Mutations in a minibinder against a Desulfovibrio NlpC/P60 family protein

The target was an NlpC/P60 family protein from Desulfovibrio, with this sequence: MMDLDQYVGLPWKLGGRDSRGLDCFGLVRLVLAEQAGILLPDWLDDPDALARSVSDRCRAFERHRPDMDFFLPVPPFRQQVLDIAAFFRGGVMWHMGILVEYPDIILHIEDTTGSQRESLSRRPDLRAQLGGFYRARCR

The starting minibinder had this sequence: MSREEELEEVLDLLLSIATQFFNWVRIHGIDYFTADDIEFVAELFEEYYEKGKKLIEGEEERKILEEFYRYMMRKFREFSERIEERERR

Predicted structure:
């Protein structure tokens, strides 16, 4: 059984990839590795992955999406637990989280609050920017 | 849950469906949609519209919801038709 509550309350850290500090991608990567055995690259050698802008950090994810087996777009409202929620501004991904309860409760991390569960229907700022969900696959 | 809380939840979900659908189309186009995907979203939207219609007590608010429903169903049909044309290729 997946234990997703263990990921609540973790601290934010730019470029963080373990439970002592995570950014938005780091949290998604950690959860997928531990709960589904899906190993995403950490991309710490990509200059955009360590940029101060969240959008630039998510650009590493977007740069590789068309060429990777890892991420398939999920049609609206066919998302399932462990699908990746992606948030966009001006056509650029700036934030992400992971679905923990259908249809719209995600686990995500922000620099001001650390990681938490949130309902997107009660976060209209995030809901307005949700581009959809993506399913990671084990290779 | 009170009627008002239930109505807010239903309206938030209708907005979420609409927002997610249009954002998806804007970002991905129709390349990853099938006609079944549109039908699924349309049926889900209609289900929650009917629930919201039963919970709304104001006539003007019900009229606004109905106008939103008609608009969204027209859009789902338009995109479904575009996908069906693509699939005939």
């Amino acid at each position: 059984m997946m234990d997703l509550d263990q990921y609540v309350g973790l601290p934010w850290k730019l470029g963080g990839r373990d439970s002592r500090g995570l950014d938005c991608f780091g949290l998604v990567r950690l959860v997928l590795a531990e709960q589904a055995g899906i190993l995403l690259p950490d991309w710490l050698d990509d200059p955009d992955a360590l940029a101060r802008s969240v959008s630039d950090r998510c650009r590493a994810f977007e740069r590789h999406r068309p060429d990777m087996d890892f991420f398939l777009p999920v049609p609206p409202f066919r998302q399932q637990v462990l699908d990746i929620a992606a948030f966009f501004r001006g056509g650029v991904m700036w934030h992400m989280g992971i679905l923990v309860e259908y249809p719209d409760i995600i686990l995500h991390i922000e620099d001001t609050t650390g990681s938490q569960r949130e309902s997107l229907s009660r976060r209209p700022d995030l809901r307005a920017q949700l581009g959809g969900f993506y399913r990671a696959r084990c290779r | 849950m009170s009627r008002e809380e239930e109505l807010e939840e239903v309206l938030d979900l209708l907005l979420s469906i609409a927002t997610q659908f249009f954002n998806w189309v804007r970002i991905h186009g129709i390349d990853y949609f099938t006609a079944d995907d549109i039908e699924f979203v349309a049926e889900l939207f209609e289900e929650y519209y009917e629930k919201g219609k039963k919970l709304i007590e104001g006539e003007e608010e019900r009229k606004i919801l109905e106008e939103f429903y008609r608009y969204m169903m027209r859009k789902f049909r338009e995109f479904s038709e575009r996908i069906e044309e693509r699939e005939r290729r």

All structures and binding outcomes here are computed predictions, with no affinity measurements behind them.

The starting design served as the reference for the first mutant, F21Y. Phe21, in the binder's first helix, only grazed the target's Pro76. Predicted binding was essentially unchanged, and the mutation was not kept. Tyr21 grazed the same proline, so the added hydroxyl apparently had little to act on.

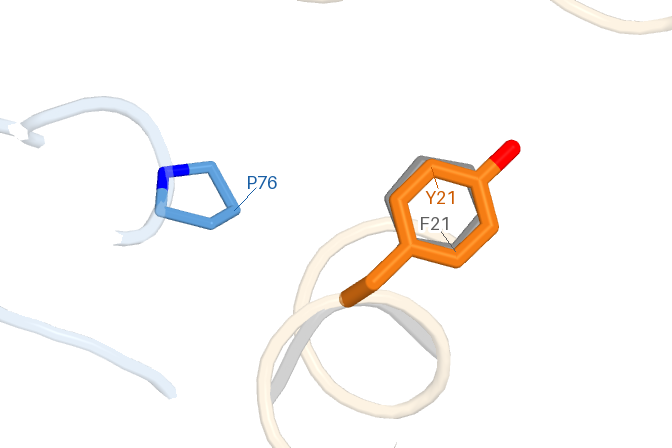
F21Y beside target Pro76, with the old side chain gray, the new one orange and target residues blue. Here and below, any dashes link polar atoms that lie close in one sampled model; the text follows the consensus of the predictions, so the two can differ.

F40R replaced a phenylalanine in the binder's second helix that lay against Phe77 and Arg78 of a target loop. The mutant was a poorer predicted binder and was dropped. Its placement on the target was too uncertain to read contacts from. Removing an aromatic partner of Phe77 while bringing a positive charge near Arg78 plausibly accounted for the loss.

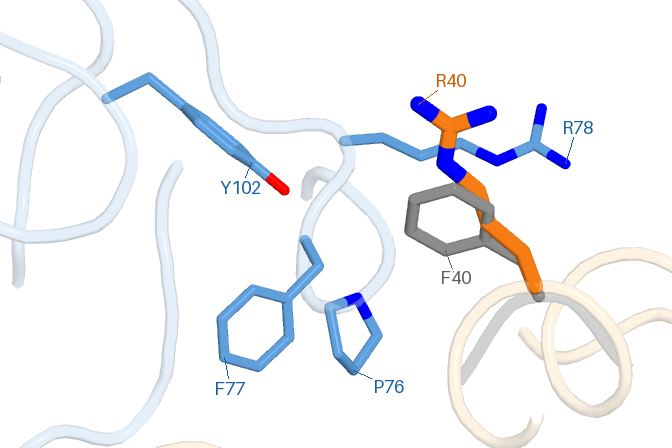
F40R with target Pro76, Phe77, Arg78 and Tyr102.

F33L altered the loop between those two binder helices, where Phe33 rested on the target's Pro76. The predicted gain was large, and this mutant became the reference. Leu33 met Pro75 instead. Farther away, binder Glu8 and Asp12 formed salt bridges with target Arg122 and Asp12 touched Ser121, while binder Leu13 left Phe77 and Trp24 left Pro73. Such distant changes suggested that the smaller side chain let the whole binder settle differently against the proline-rich loop.

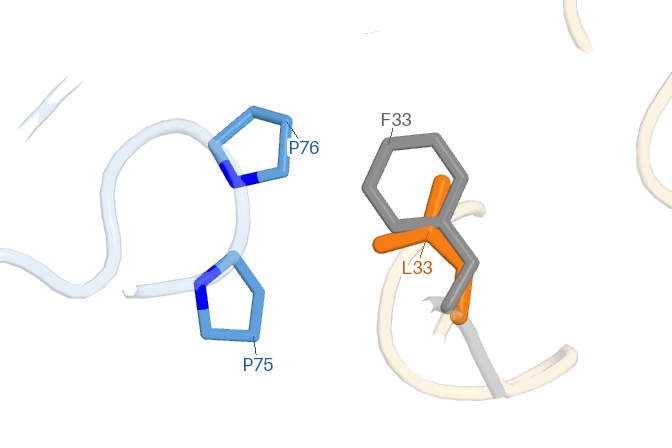
F33L with target Pro75 and Pro76.

E9K and H28I came together in the binder's first helix. Glu9 had a salt bridge to target Arg122, and His28 touched Pro73 and hydrogen-bonded to Tyr134. The pair ranked level with the reference and was set aside. Lys9 found no lasting partner, and Ile28 retained only Pro73. Binder Glu8 and Asp12 also lost their bridges to Arg122, though Asp12 paired with Arg127. These polar links seemed dispensable or interchangeable.

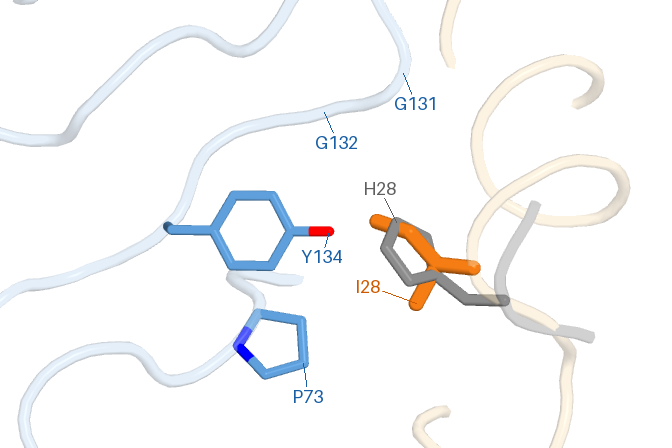
H28I with target Pro73, Gly131, Gly132 and Tyr134.

The next mutant combined L15P and F21M. Binder Leu15 had skimmed the target's Arg127, and Phe21 by now sat against Pro76. There was no clear predicted gain or loss, so the reference stood. Pro15 made no consistent contact, while Met21 held on to Pro76. Proline usually strains a helix, so this tolerance in silico deserved caution.

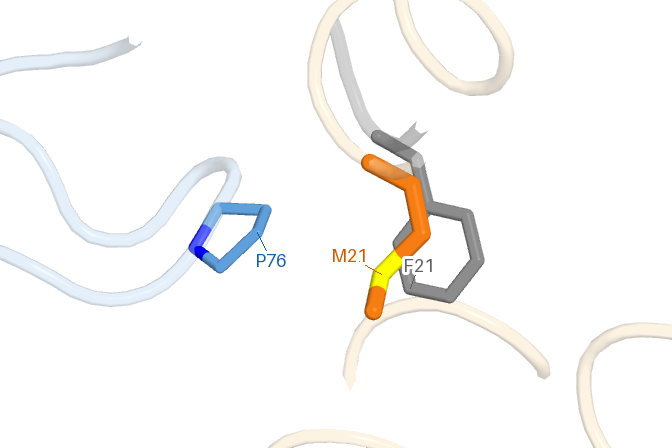
F21M with target Pro76.

I17Y changed an isoleucine in the binder's first helix that pressed against the target's Phe77. Predicted binding was much weaker, and Ile17 stayed. Tyr17 still reached Phe77, but binder Glu8 and Asp12 lost Arg122, and Asp12 also left Ser121. The larger ring, with its polar hydroxyl, probably fitted badly in a space that suited a compact aliphatic group.

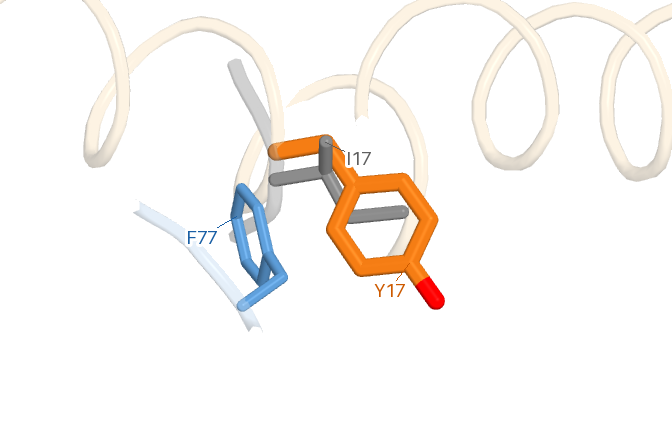
I17Y with target Phe77.

Q20K lay one turn along the same helix, where Gln20 contacted the target's Phe77 and Leu130. This mutant underperformed badly in silico and was discarded. Lys20 kept Phe77 but not Leu130, and the binder's Glu8 and Asp12 again came away from their partners on the target's Ser121–Arg122 helix. A charged amine was likely costly to bury between such hydrophobic side chains.

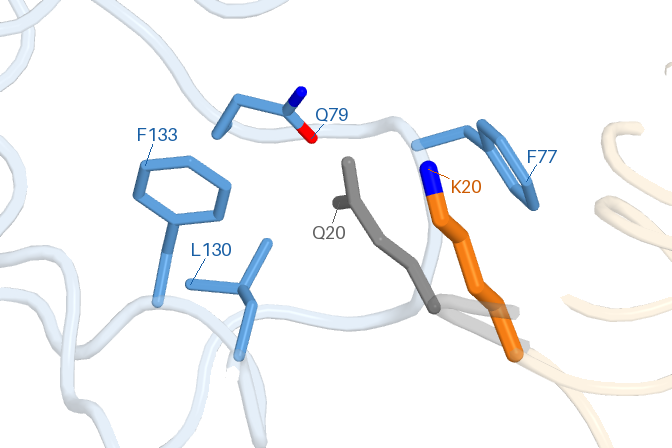
Q20K with target Phe77, Gln79, Leu130 and Phe133.

In the binder's second helix, L44F replaced another residue touching the target's Phe77. The mutant was a comparable predicted binder and was not adopted. Phe44 kept that contact and extended to Tyr102 and Pro103. There seemed to be room for a ring here, although the wider reach brought no evident benefit.

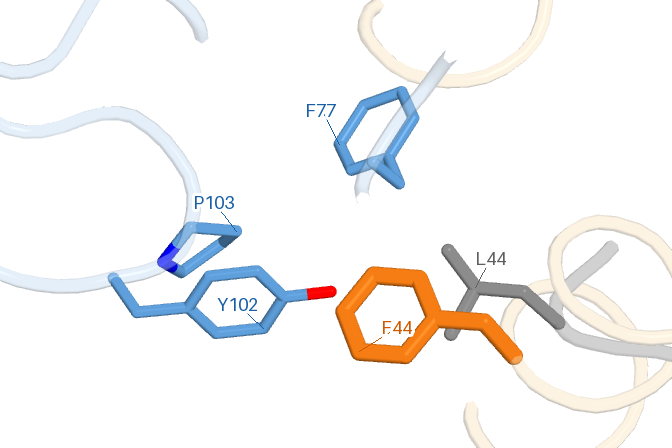
L44F with target Phe77, Tyr102 and Pro103.

I17E was paired with D36L. Binder Ile17 leaned on target Phe77, and Asp36, in the second helix, made a hydrogen bond with Arg78 involving the backbone. The result was a large predicted loss, and neither mutation was carried forward. The modelled complex was too doubtful to assign contacts. A carboxylate against Phe77 was a plausible cause, but its effect could not be separated from that of removing Asp36.

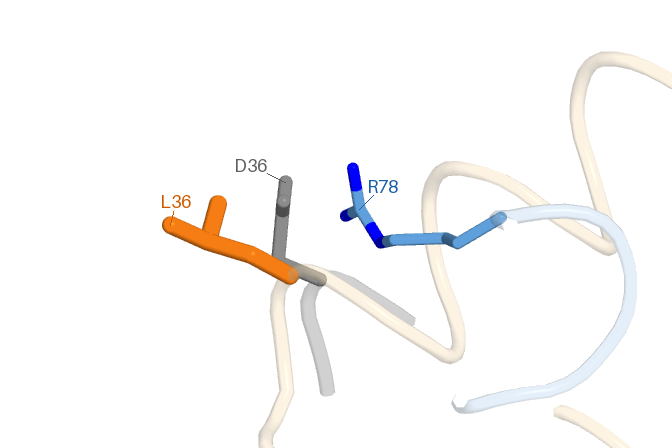
D36L with target Arg78.

I17F also replaced the binder's Ile17, still in contact with the target's Phe77. It ranked lower than the reference and was rejected. Phe17 preserved the contact, while the salt bridges from binder Glu8 and Asp12 to Arg122 disappeared. Both aromatics at this position had done worse than isoleucine, which pointed to bulk or shape as a problem. Tyrosine's hydroxyl may have added to it.

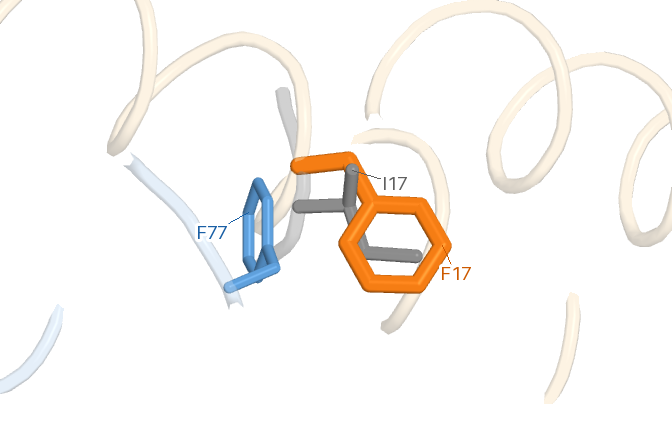
I17F with target Phe77.

W24H changed a tryptophan in the binder's first helix that covered the target's Val74, Pro75 and Pro76 and hydrogen-bonded to the Val74 backbone. The mutant was a better predicted binder and became the reference, carrying F33L with it. His24 touched only Pro76. Binder Leu13 regained Phe77, while Glu8 and Asp12 lost Arg122 and Asp12 left Ser121. The contacts alone did not explain the gain, though a smaller residue may have eased crowding at the loop. Losing the Arg122 bridges had now accompanied gains as well as losses, making it a weak explanation for the earlier setbacks.

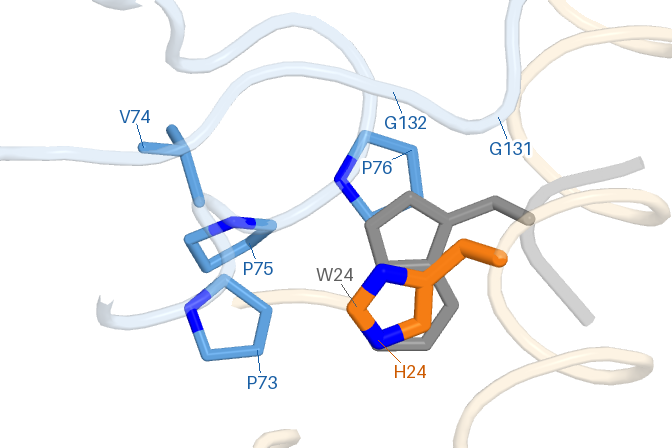
W24H with target Pro73, Val74, Pro75, Pro76, Gly131 and Gly132.

S16Y and Q20F were made together on one face of the binder's first helix. Ser16 had touched only the target's Phe77, and Gln20 then lay against Phe77, Leu130 and Phe133. The double mutant outperformed the reference in silico and replaced it. Tyr16 reached Phe77, Pro103, Asp104, Leu120, Ser121, Arg127 and Leu130, and hydrogen-bonded to the Pro103 backbone. Phe20 kept the glutamine's partners and added Pro76 and Gly132. Nearby, binder Leu13 moved from Phe77 to Ser121, and His28 lost its bond to Tyr134. The rings probably filled a largely hydrophobic surface that the polar residues had left underused, but neither was tested alone, so the credit belonged to the pair.

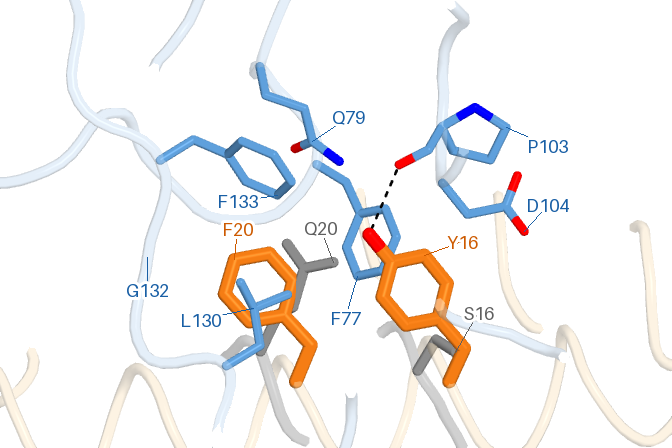
Q20F and S16Y with target Phe77, Gln79, Pro103, Asp104, Leu130, Gly132 and Phe133.

V41D altered the binder's second helix, where Val41 sat against the target's Pro76 and Phe77. Predicted binding was weaker, and the valine was retained. Asp41 touched Pro76 but not Phe77. Binder Tyr32 lost Pro75, Leu33 lost Pro76 and Asp36 lost its bond to Arg78. New links from Asp12 to Arg127 and from His28 to Tyr134 did not make up the difference. A charge in this nonpolar patch likely loosened the hold on the loop.

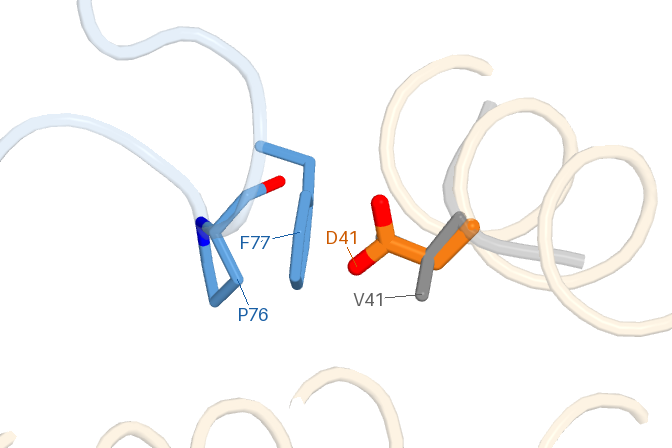
V41D with target Pro76 and Phe77.

L13M replaced binder Leu13, whose partner in the reference was the target's Ser121. The mutant ranked alongside the reference and was not kept. Met13 held Ser121 and stretched to Pro103, an addition that apparently mattered little.

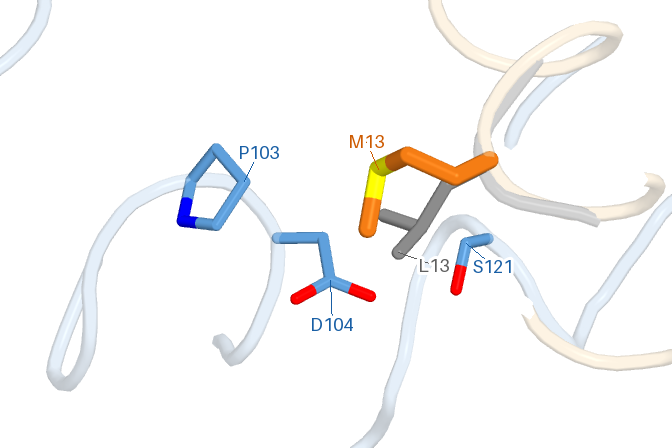
L13M with target Pro103, Asp104 and Ser121.

L13H put a polar ring in place of the same binder leucine next to target Ser121. Predicted binding held steady, and Leu13 remained. His13 also touched Ser121. With leucine, methionine and histidine all comparable, this looked like a permissive position at the rim of the interface.

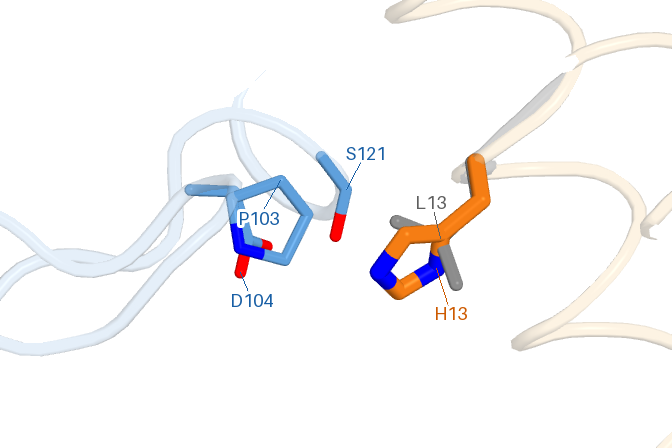
L13H with target Pro103, Asp104 and Ser121.

H24M changed binder His24, which in the current reference contacted the target's Pro73 and Pro76 and hydrogen-bonded to the Val74 backbone. It was neither a better nor a poorer predicted binder, so histidine stayed. Met24 lay along Pro73, Pro75 and Pro76 without the hydrogen bond. This suggested that the earlier gain over tryptophan came from reduced bulk more than from histidine's particular chemistry.

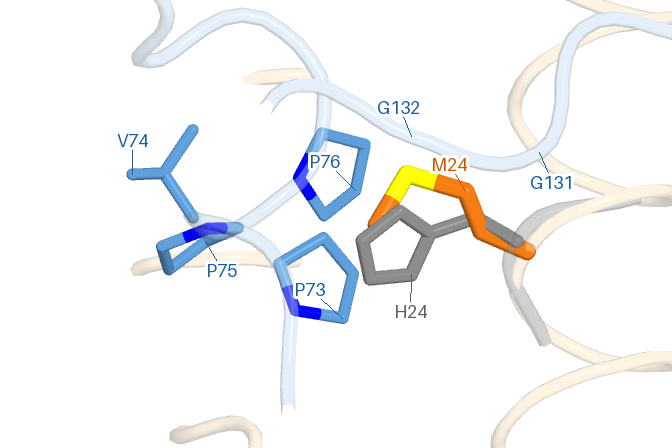
H24M with target Pro73, Val74, Pro75, Pro76, Gly131 and Gly132.

L15A shortened a binder side chain that only brushed the target's Arg127. The mutant performed much like the reference in silico and was left aside. Ala15 remained marginally in touch with Arg127, and a few contacts shifted around the target's Leu72, Pro73 and Gly131. As the mutant containing proline had suggested, position 15 seemed to contribute little.

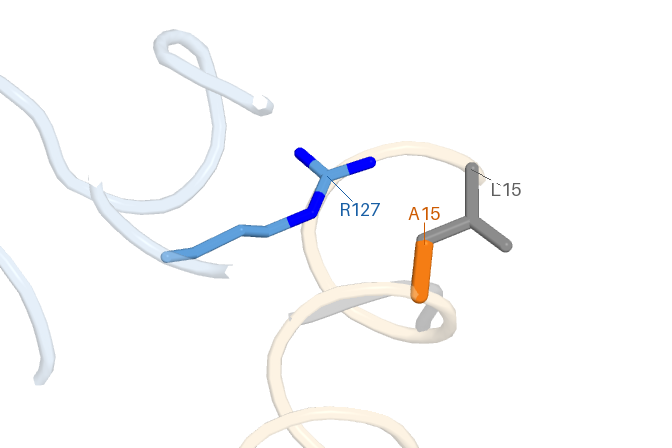
L15A with target Arg127.

D12S removed the charge from binder Asp12, which touched the target's Ser121 and had no salt bridge in this reference. Predicted binding showed no real change, and the reference was kept. Ser12 made the same contact, so the carboxylate appeared unnecessary despite the arginines nearby.

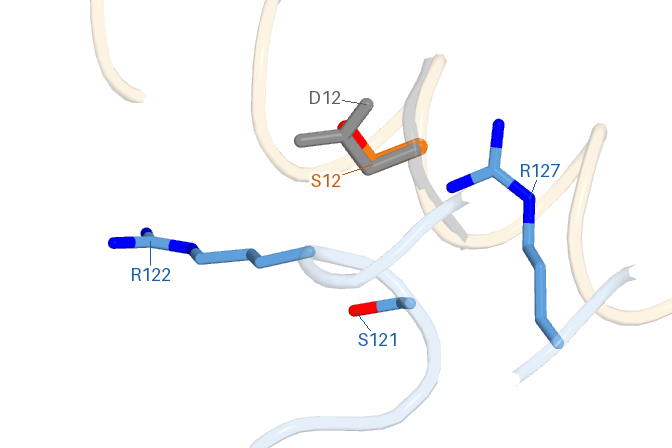
D12S with target Ser121, Arg122 and Arg127.

The best design overall carried F33L, W24H, S16Y and Q20F. It was a far better predicted binder than the starting design, and its interface was modelled with confidence.

Its sequence was: MSREEELEEVLDLLLYIATFFFNHVRIHGIDYLTADDIEFVAELFEEYYEKGKKLIEGEEERKILEEFYRYMMRKFREFSERIEERERR

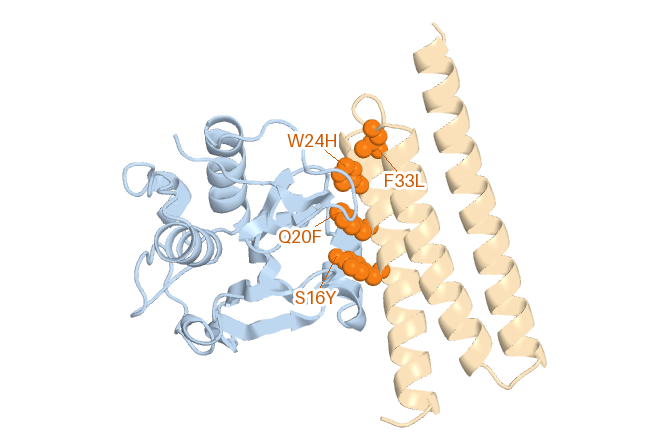
The final complex, with the target pale blue, the binder pale orange and the side chains that differ from the start as orange spheres.

Taken together, the predictions favored a hydrophobic grip on the target's loop from Pro73 to Arg78, centered on Phe77. Binder positions 16, 17, 20, 40, 41 and 44 surrounded that phenylalanine. Tyr16 and Phe20 were favored as a pair, extending the interface toward the target's Pro103, Leu130 and Phe133. Binder position 17 did best with compact isoleucine, 40 with phenylalanine and 41 with valine, while 44 accepted leucine or phenylalanine. Along the target's prolines, smaller residues were preferred to the original aromatics: leucine at binder position 33, and histidine or methionine at 24.

The predictions argued against rings at binder position 17 and against charge near the target's Phe77, since every mutant that placed one at 17, 20, 40 or 41 ranked lower, although Glu17 was only seen alongside another mutation. Binder positions 12, 13, 15 and 21 tolerated the substitutions tried, as did 9 and 28 when changed together, and salt bridges to the target's Arg122 and Arg127 did not track the outcome. The final model also had binder Asn23 hydrogen-bonded to the backbone of target Ala128 and Leu130, and binder Asp37 paired with target Arg78, but neither position was mutated, so their importance remained untested.